The target is a peptidylprolyl isomerase from Myxococcota, possibly a single domain of the protein: MGAKHLLVMYAGSRRAPPHVTRSRDEARALAEQALKRAQQGARFEDLVAQYSDEPGAAGRGGDLGRFPKGAMVREFEQALENVAVGALSGVVETPFGFHVIVRTH

The starting binder is a nanobody (VHH): EVQLVESGGGLVQPGGSLRLSCAASGFTVSNWYMSWVRQAPGKGLEWVSYILGDGGITNYADSVKGRFTISRDNSKNTLYLQMNSLRAEDTASYYCARIYFLGDAFAVWGQGTLVTVSS

Predicted starting complex, target first:
């Protein structure tokens, strides 16, 4: 599998950096905003730089590369299985927060 | 061949310090998310610390915060764990690992180095 994503984290979500203080509901709303902008033609790499809380994501444009099945949490991989190569997901919740995903492989 | 080799373990008195090293070959440590984990005798694995991205973000288990410091030297392709104020409960085999940020899977493990903290 392969993907790009942006990840909106919330206070207490898994591996959230200390500066992330927003609530879960605020995180979902931001991810939904990012999805809408992606659907309206905004560059995904720009949305990653603006919305993603994953450390280092902006420098990679949200790219996760290729990875074997089982490498990511179940919720992420299950959502990715339902996304066509080149397509955009909806908002996906995992223990890390809320994702918008582009399947690359 | 991708490899991780830990070193620097040994016997130390309570309150003492050790620095563990993890030499990487076959990949560049600064391109990956790296972690230290430990296993006390007869117990399961316990996450200790990780370092993410290009080295700007670190995190620690509550049991080691303020005492342990994870770092890396990209010129030597090596990960470190500085352990200060050691306690008997820190006795364990210590492993470095390459991890996926969005998962529990370890892509590569070292063989481990034993740390024993006793009088």
């Amino acid at each position: 599998m392969g993907a790009k994503h942006l990840l909106v984290m919330y206070a207490g979500s898994r591996r959230a950096p200390p500066h992330v203080t927003r609530s879960r509901d605020e995180a979902r709303a931001l991810a939904e905003q990012a999805l809408k902008r992606a659907q309206q033609g905004a560059r995904f790499e720009d949305l990653v730089a603006q919305y993603s809380d994953e450390p280092g994501a902006a420098g990679r444009g949200g790219d996760l590369g290729r990875f074997p099945k089982g490498a990511m949490v179940r919720e992420f991989e299950q959502a990715l299985e339902n996304v066509a190569v080149g397509a955009l997901s909806g908002v996906v919740e995992t223990p890390f927060g809320f994702h918008v995903i582009v399947r690359t492989h | 061949e991708v490899q991780l080799v830990e070193s620097g373990g040994g016997l130390v008195q309570p309150g003492g310090s050790l620095r563990l090293s993890c030499a990487a070959s076959g990949f560049t440590v600064s391109n990956w998310y790296m972690s230290w984990v430990r296993q006390a005798p007869g117990k399961g694995l316990e996450w200790v610390s990780y370092i993410l991205g290009d080295g700007g973000i670190t995190n620690y288990a509550d049991s080691v915060k303020g005492r342990f410091t994870i770092s890396r030297d990209n010129s030597k392709n090596t990960l470190y764990l500085q352990m200060n104020s050691l306690r008997a409960e820190d006795t364990a085999s210590y492993y470095c690992a390459r991890i996926y940020f969005l998962g529990d899977a370890f892509a590569v493990w070292g063989q481990g180095t034993l740390v024993t903290v006793s009088s």

The site on the target combines a largely hydrophobic pocket (His5, Met72, Phe76, Phe96, His99), a neighbouring patch around Phe67 and Ala71, and a more polar region that includes Arg14, Arg15 and the stretch from Glu54 to Arg60. The starting binder engages it mainly through CDR3, from Tyr100 to Asp104, with support from Tyr33 in CDR1 and Ile57 in CDR2. Residues are numbered sequentially along each chain, without an antibody numbering scheme.

All structures and outcomes here come from computational prediction, and none has been measured. Each variant is made from, and compared with, the baseline, meaning the best design so far.

## Variant 1: Y50F+G103S

The predicted binding outcome for Y50F+G103S, relative to the starting baseline, is a loss. Binder Tyr50 in CDR2 has no lasting target contact, whereas Gly103 in CDR3 hydrogen-bonds through its backbone to target Arg15. The variant cannot be placed reliably on the target, and the effects of its mutations cannot be separated.

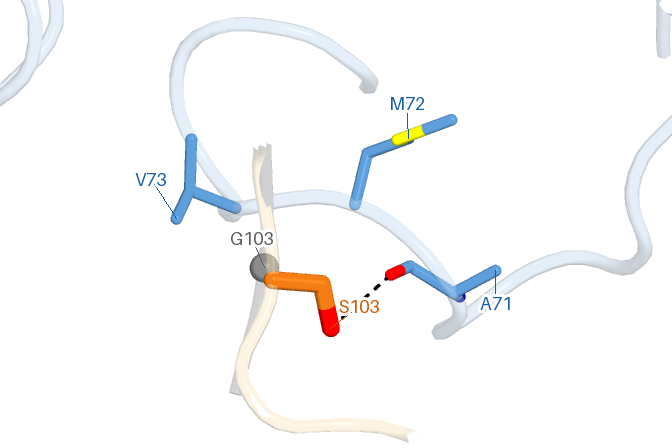
G103S is shown near target Ala71, Met72 and Val73, with the old residue in gray, the new side chain in orange and target residues in blue. Only one of the repeated predictions is pictured each time, with dashes for its possible hydrogen bonds; only those that persist from model to model count as bonds in the text.

## Variant 2: G103F

After G103F, the binder is expected to lose affinity relative to the baseline. A large aromatic ring replaces the glycine whose backbone bonds to target Arg15, and no dependable binding mode emerges. Crowding in this part of CDR3 is a plausible cause.

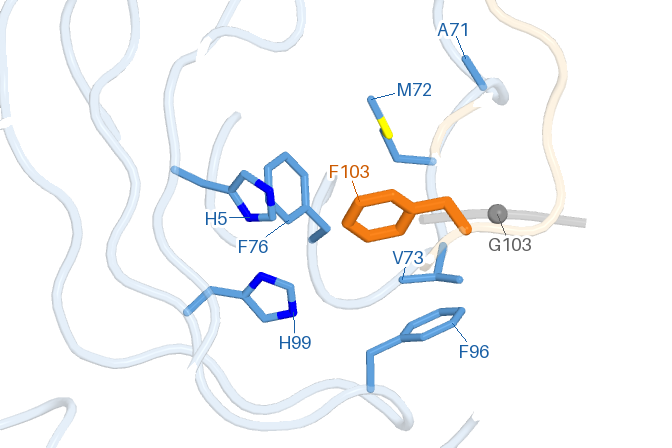
G103F is shown with target residues including Met72, Val73, Phe76 and Phe96.

## Variant 3: G103A

Modelling suggests that, upon G103A, the binder loses affinity for the target. Even an added methyl group leaves the complex uncertain. Alanine could in principle make the same backbone bond to target Arg15, so the position may need glycine's small size or its unusual freedom of backbone conformation.

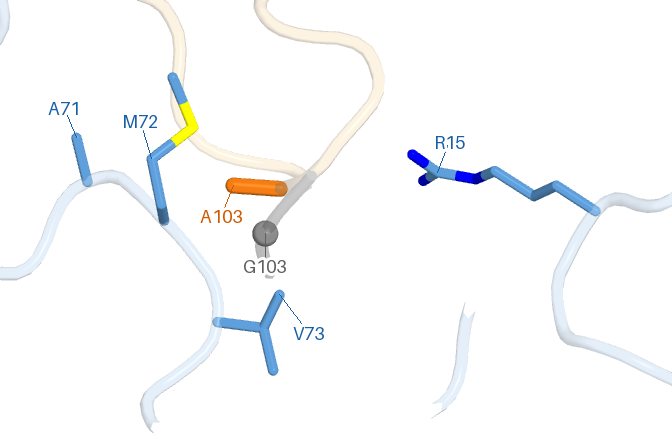
G103A is shown with target Arg15, Ala71, Met72 and Val73.

## Variant 4: Y100T+F101V

Y100T+F101V leaves the nanobody a weaker predicted binder. In the baseline CDR3, Tyr100 rests on target Phe67, Ala71 and Met72, while Phe101 lies against target Arg15, Glu54 and Pro55 and makes a backbone hydrogen bond to Arg15. The variant has no trustworthy pose. Short, branched side chains probably cannot cover the same surface as the rings, although neither mutation is tested alone.

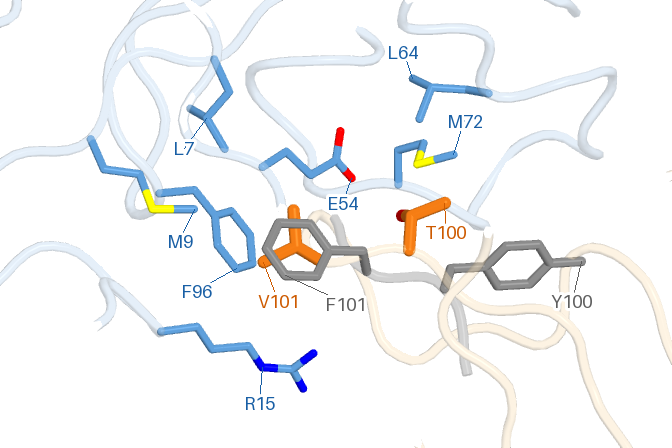
Y100T+F101V is shown with target residues including Arg15, Glu54, Leu64 and Met72.

## Variant 5: G103N

With G103N, predicted binding weakens. Asparagine can adopt some backbone conformations typical of glycine, yet the binder's placement, and with it the bond to target Arg15, again becomes uncertain. Small, aromatic and polar replacements all fare poorly, which suggests little room for a side chain.

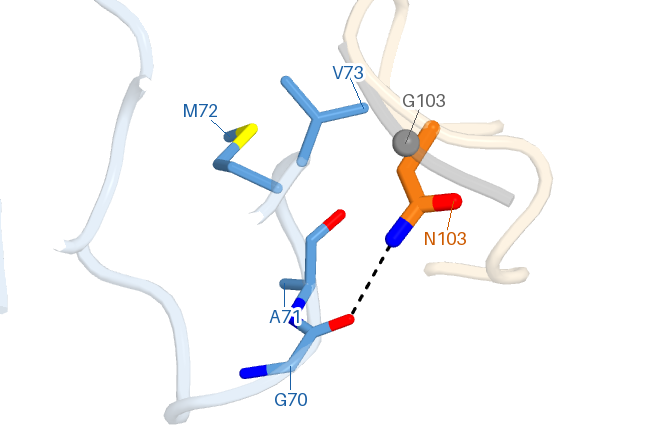
G103N is shown with target Gly70, Ala71, Met72 and Val73.

## Variant 6: F101A+A105Y

When F101A+A105Y is present, the binder's hold on the target is expected to loosen. These CDR3 mutations remove the ring that meets target Arg15, Glu54 and Pro55, and add one where Ala105 only grazes target Gly70 and Ala71. Either lost packing or new bulk could be responsible, and there is no reliable structure to distinguish them.

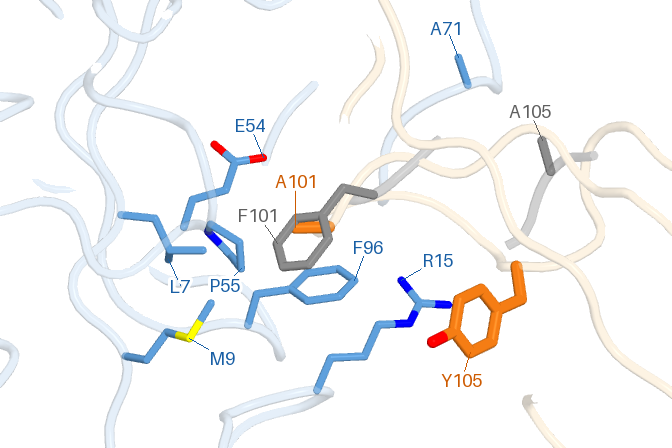
F101A+A105Y is shown with target residues including Arg15, Glu54, Pro55 and Ala71.

## Variant 7: I99L+D104E

Against the baseline, the computed outcome for I99L+D104E is a loss. In CDR3, Ile99 makes no persistent target contact, but Asp104 forms a salt bridge with target Arg14. Glutamate keeps the charge on a longer arm, which might misalign that pairing. This remains conjecture, because the variant's pose is unresolved and Leu99 could also disturb the loop.

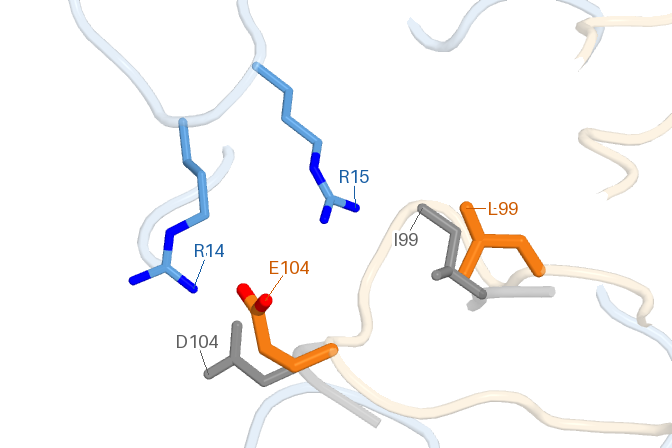
I99L+D104E is shown with target Arg14 and Arg15.

## Variant 8: F101W+G103S

After F101W+G103S, the binder shows lower predicted affinity than the baseline. The mutations enlarge CDR3 residues whose backbones bond to target Arg15, and no convincing complex results. Given the earlier results at binder position 103, serine alone might explain the loss, so little can be concluded about tryptophan.

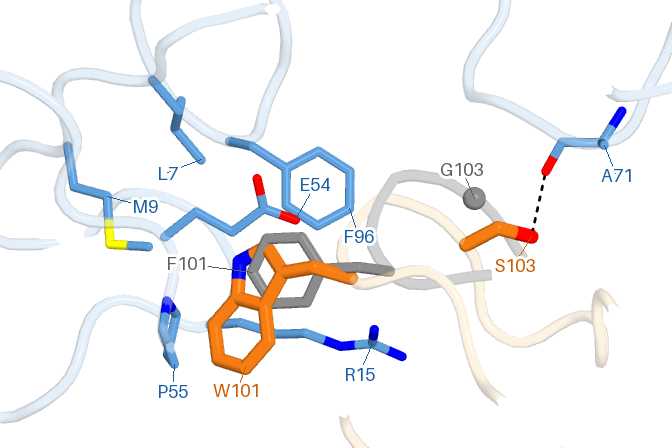
F101W+G103S is shown with target residues including Leu7, Met9, Arg15 and Ala71.

## Variant 9: L102E

Modelling indicates that L102E costs the binder affinity. Leu102 in CDR3 occupies the pocket formed by target His5, Met72, Phe76, Phe96 and His99, and its backbone hydrogen-bonds to that of target Val73. With glutamate the binder finds no well-defined position, probably because burying a charge among mostly nonpolar groups is costly. The starting design remains the baseline.

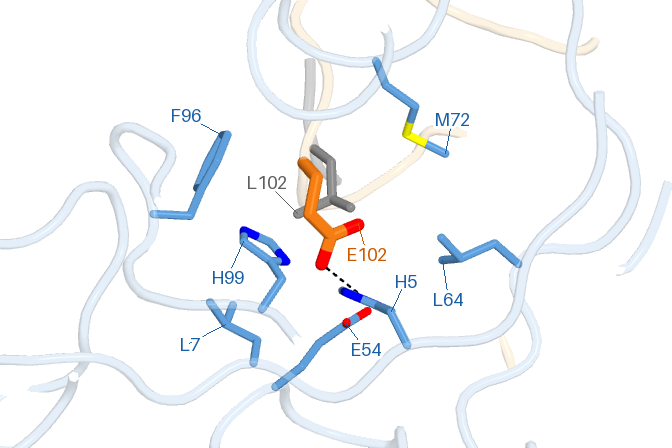
L102E is shown with target residues including His5, Met72, Phe96 and His99.

## Variant 10: N31Y+G55N

N31Y+G55N makes the nanobody a stronger predicted binder. In CDR1, Asn31 has no stable contact, whereas Tyr31 lies against target Gly59 and Arg60 and makes a backbone hydrogen bond to Arg60. In CDR2, Asn55 brushes target Pro55, where glycine makes no regular contact.

The surrounding interface also shifts. Binder Tyr33 gives up hydrogen bonds to target Glu54 and the Pro55 backbone and settles against Arg15, while binder Asp54 gains packing on target Gly56 and a hydrogen bond to its backbone. The benefit may come from the new ring, this rearrangement or both. Both mutations enter the baseline.

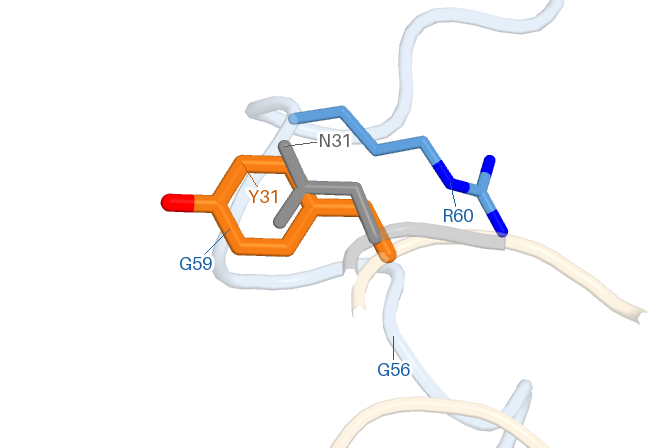
N31Y is shown with target Gly56, Gly59 and Arg60, with the old binder laid onto the new pose.

## Variant 11: Y31N+G53S

With Y31N+G53S, modelled binding weakens. Binder Asn31 keeps the backbone bond and packing with target Arg60 but loses Gly59. In CDR2, Ser53 turns glycine's slight contact into hydrogen bonds with the backbones of target Pro55 and Gly56, and packs against Pro55. Binder Phe101 gains target Phe96, while binder Tyr33 leaves target Arg15. Additional hydrogen bonds thus do not guarantee improvement, and here they may fail to offset the missing ring.

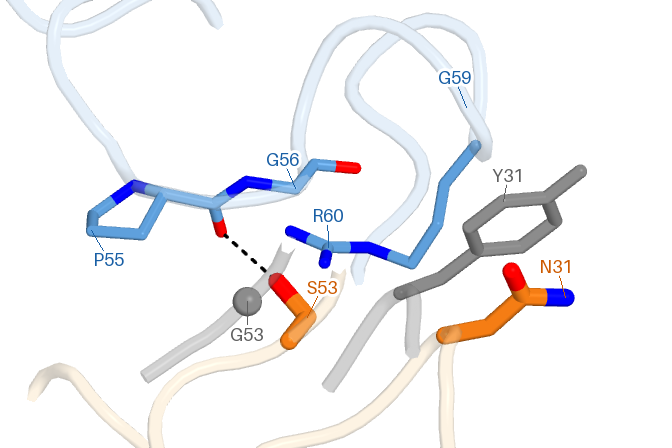
Y31N+G53S is shown with target Pro55, Gly56, Gly59 and Arg60.

## Variant 12: Y31N+I57Q

With Y31N+I57Q in place, the binder's predicted hold loosens. Binder Asn31 now retains target Gly59 and the backbone bond to Arg60, but not the packing against Arg60. In CDR2, Gln57 loses isoleucine's marginal contact with target Pro17 and Pro18. Binder Tyr33 and Asp54 also lose their contacts with target Arg15 and Gly56, respectively. Both variants that remove Tyr31 fare worse, which suggests that its ring is useful without isolating its effect.

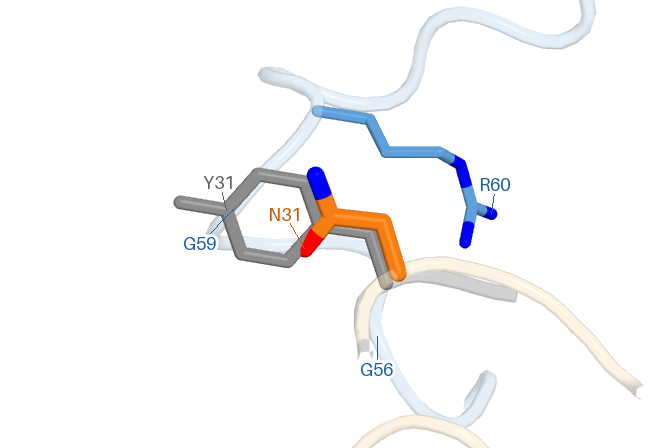
Y31N is shown with target Gly56, Gly59 and Arg60.

## Variant 13: Y33F+I99K

The predicted outcome for Y33F+I99K, compared with the baseline, is a gain. Phe33 in CDR1 rests on target Arg15 as tyrosine does, so the hydroxyl appears dispensable in this pose. Lys99 in CDR3 replaces a residue without lasting contacts and puts a positive charge near the same arginine, which would ordinarily be unfavourable. The contacts do not explain the gain. Both mutations are carried forward.

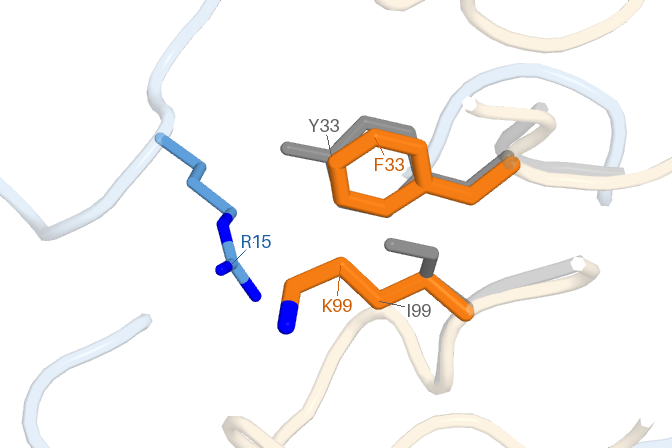
Y33F+I99K is shown with target Arg15.

## Variant 14: Y100W

After Y100W, the binder is predicted to have less affinity than the baseline. Trp100 in CDR3 covers target Phe67, Ala71 and Met72, just as tyrosine does, and binder Phe101 gains contact with target Phe96. No lost contact accounts for the result, though the larger indole may match the patch's shape less well.

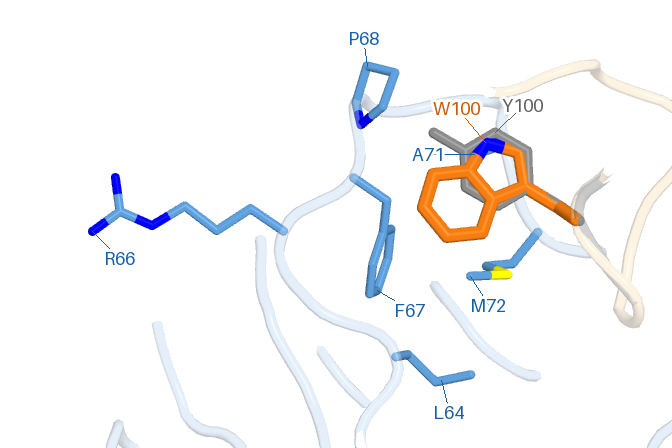
Y100W is shown with target residues including Phe67, Pro68, Ala71 and Met72.

## Variant 15: D54T+D104Y

Modelling suggests that the binder loses affinity upon D54T+D104Y. Thr54 in CDR2 preserves both the packing on target Gly56 and the hydrogen bond to its backbone. In CDR3, Asp104 by now forms salt bridges with target Arg14 and Arg15, and tyrosine offers only a hydrogen bond to Arg14. The missing negative charge is the likelier cause, although it is not tested separately.

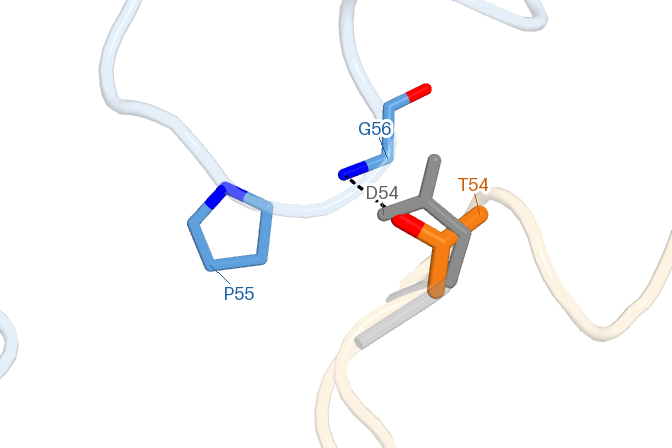
D54T is shown with target Pro55 and Gly56.

## Variant 16: F106Y

F106Y leaves the nanobody a stronger binder in the prediction. Neither phenylalanine nor tyrosine at this CDR3 position touches the target consistently, so direct contacts offer no explanation. An indirect effect of the added hydroxyl on the loop is possible. The mutation joins the baseline.

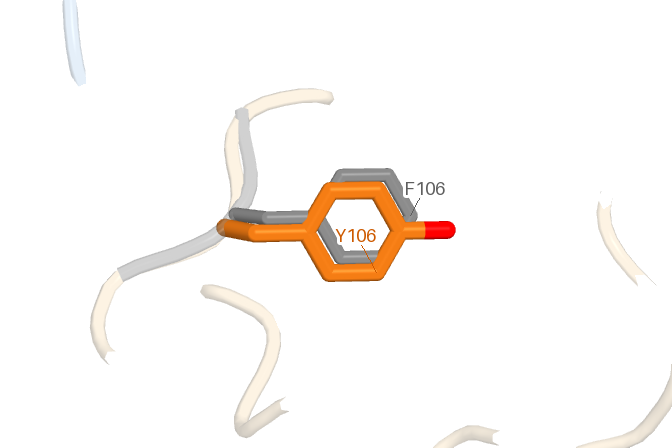
F106Y is shown with no target residue close enough to be drawn.

## Variant 17: L102Y

With L102Y, predicted binding weakens sharply. Binder Tyr102 keeps the backbone bond to target Val73 and the packing against His5, Phe96 and His99. However, it exchanges target Met72 and Phe76 for Leu7, Glu54 and Leu64, and hydrogen-bonds to His5 and Glu54. The adjacent binder Phe101 gains target Leu64 but loses its packing against Met9, Arg15 and Pro55. The larger ring seems to sit differently in the pocket and unseat its neighbour, at a cost the new hydrogen bonds do not repay.

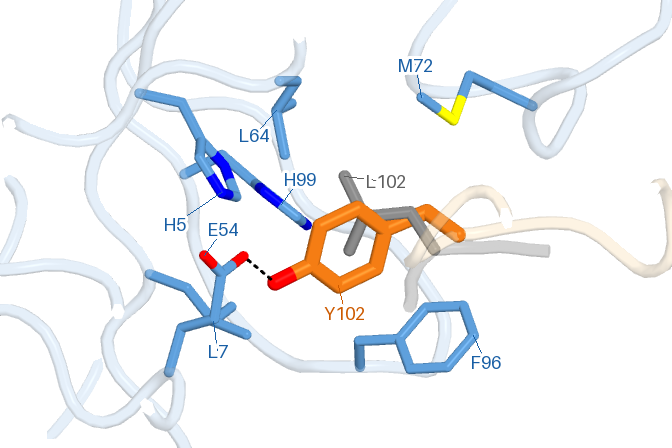
L102Y is shown with target residues including His5, Leu7, Glu54 and Leu64.

## Variant 18: L102R

When L102R is present, the binder's hold is expected to loosen greatly. A long, positively charged side chain replaces the leucine in the target's pocket, and no credible bound arrangement is found. Together with the glutamate and tyrosine results, this suggests that the pocket prefers a compact, nonpolar occupant.

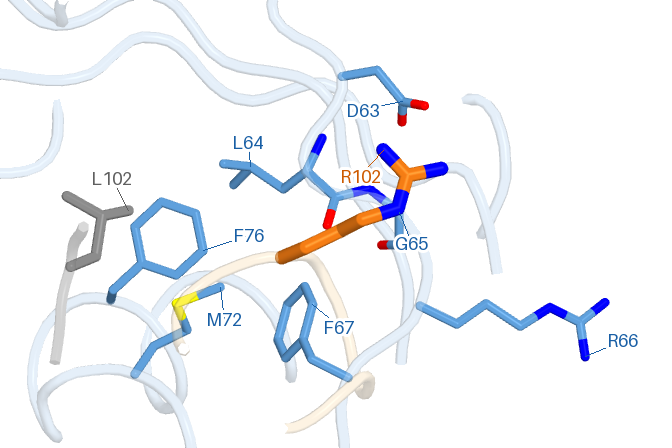
L102R is shown with target residues including Leu64, Phe67, Met72 and Phe76, with the variant laid onto the earlier design's pose.

## Variant 19: D54A+Y100L

Relative to the baseline, the computed outcome for D54A+Y100L is a loss. Binder Ala54 cannot make aspartate's hydrogen bond to the backbone of target Gly56 and only skims that residue. Binder Leu100 still meets target Phe67, Ala71 and Met72, while binder Phe101 and Ala105 gain packing against target Phe96 and Ala71, respectively. The lost bond, the lost aromatic surface or both may be responsible.

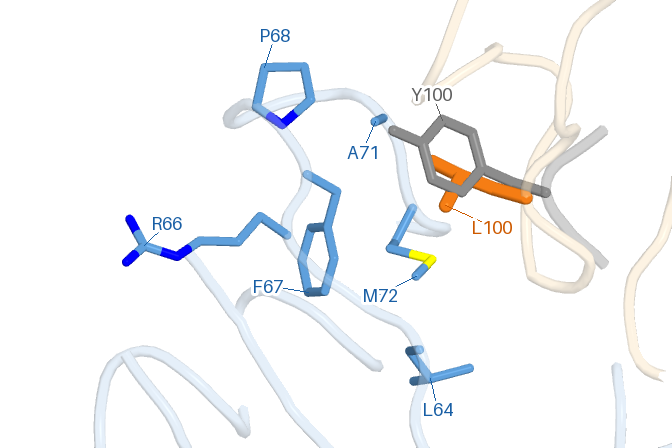
Y100L is shown with target residues including Phe67, Pro68, Ala71 and Met72.

## The resulting design

The best design is variant 16, which carries N31Y+Y33F+G55N+I99K+F106Y: EVQLVESGGGLVQPGGSLRLSCAASGFTVSYWFMSWVRQAPGKGLEWVSYILGDNGITNYADSVKGRFTISRDNSKNTLYLQMNSLRAEDTASYYCARKYFLGDAYAVWGQGTLVTVSS

It is predicted to bind far better than the starting nanobody, with moderate confidence in the modelled interface.

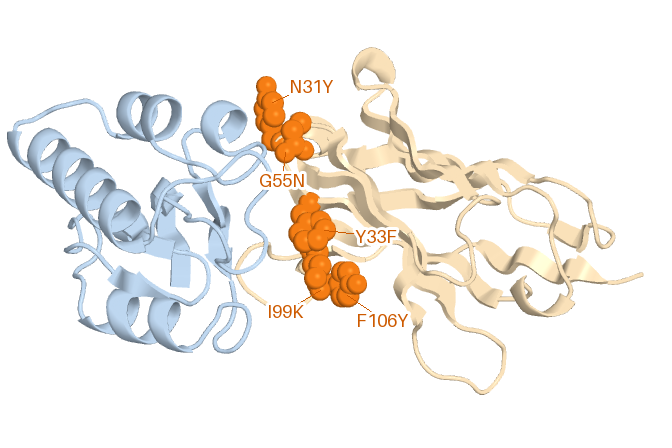
The whole final complex is shown with the target in pale blue, the binder in pale orange and the side chains that differ from the start as orange spheres.

The predictions favour an interface built on binder residues 100 to 104, all unchanged from the start. Leu102 fills the hydrophobic pocket and pairs its backbone with target Val73. Tyr100 covers the target's Phe67 patch, and Phe101 lies against target Leu7, Met9, Arg15, Glu54 and Pro55. Gly103 bonds to target Arg15 through its backbone, and Asp104 supplies a negative charge for target Arg14 and Arg15. The evidence is firmest at binder positions 102 and 103, since 101 and 104 are only mutated alongside other residues.

Around this core, the favoured binder places aromatic rings at position 31, against target Gly59 and Arg60, at 32, against Arg60 and Leu64, and at 33, against Arg15. Binder Leu52 and Asn55 rest on target Pro55, and a short polar side chain at binder position 54 bonds to the backbone of target Gly56. Binder Lys99 and Tyr106 accompany predicted gains that their contacts do not explain, and only Tyr106 is tested alone.

The predictions argue against charge or a bulky ring at binder position 102, added side chains at 103 and tryptophan at 100. More tentatively, they also disfavour shrinking the rings at 31, 100 and 101 or replacing the aspartate at 104.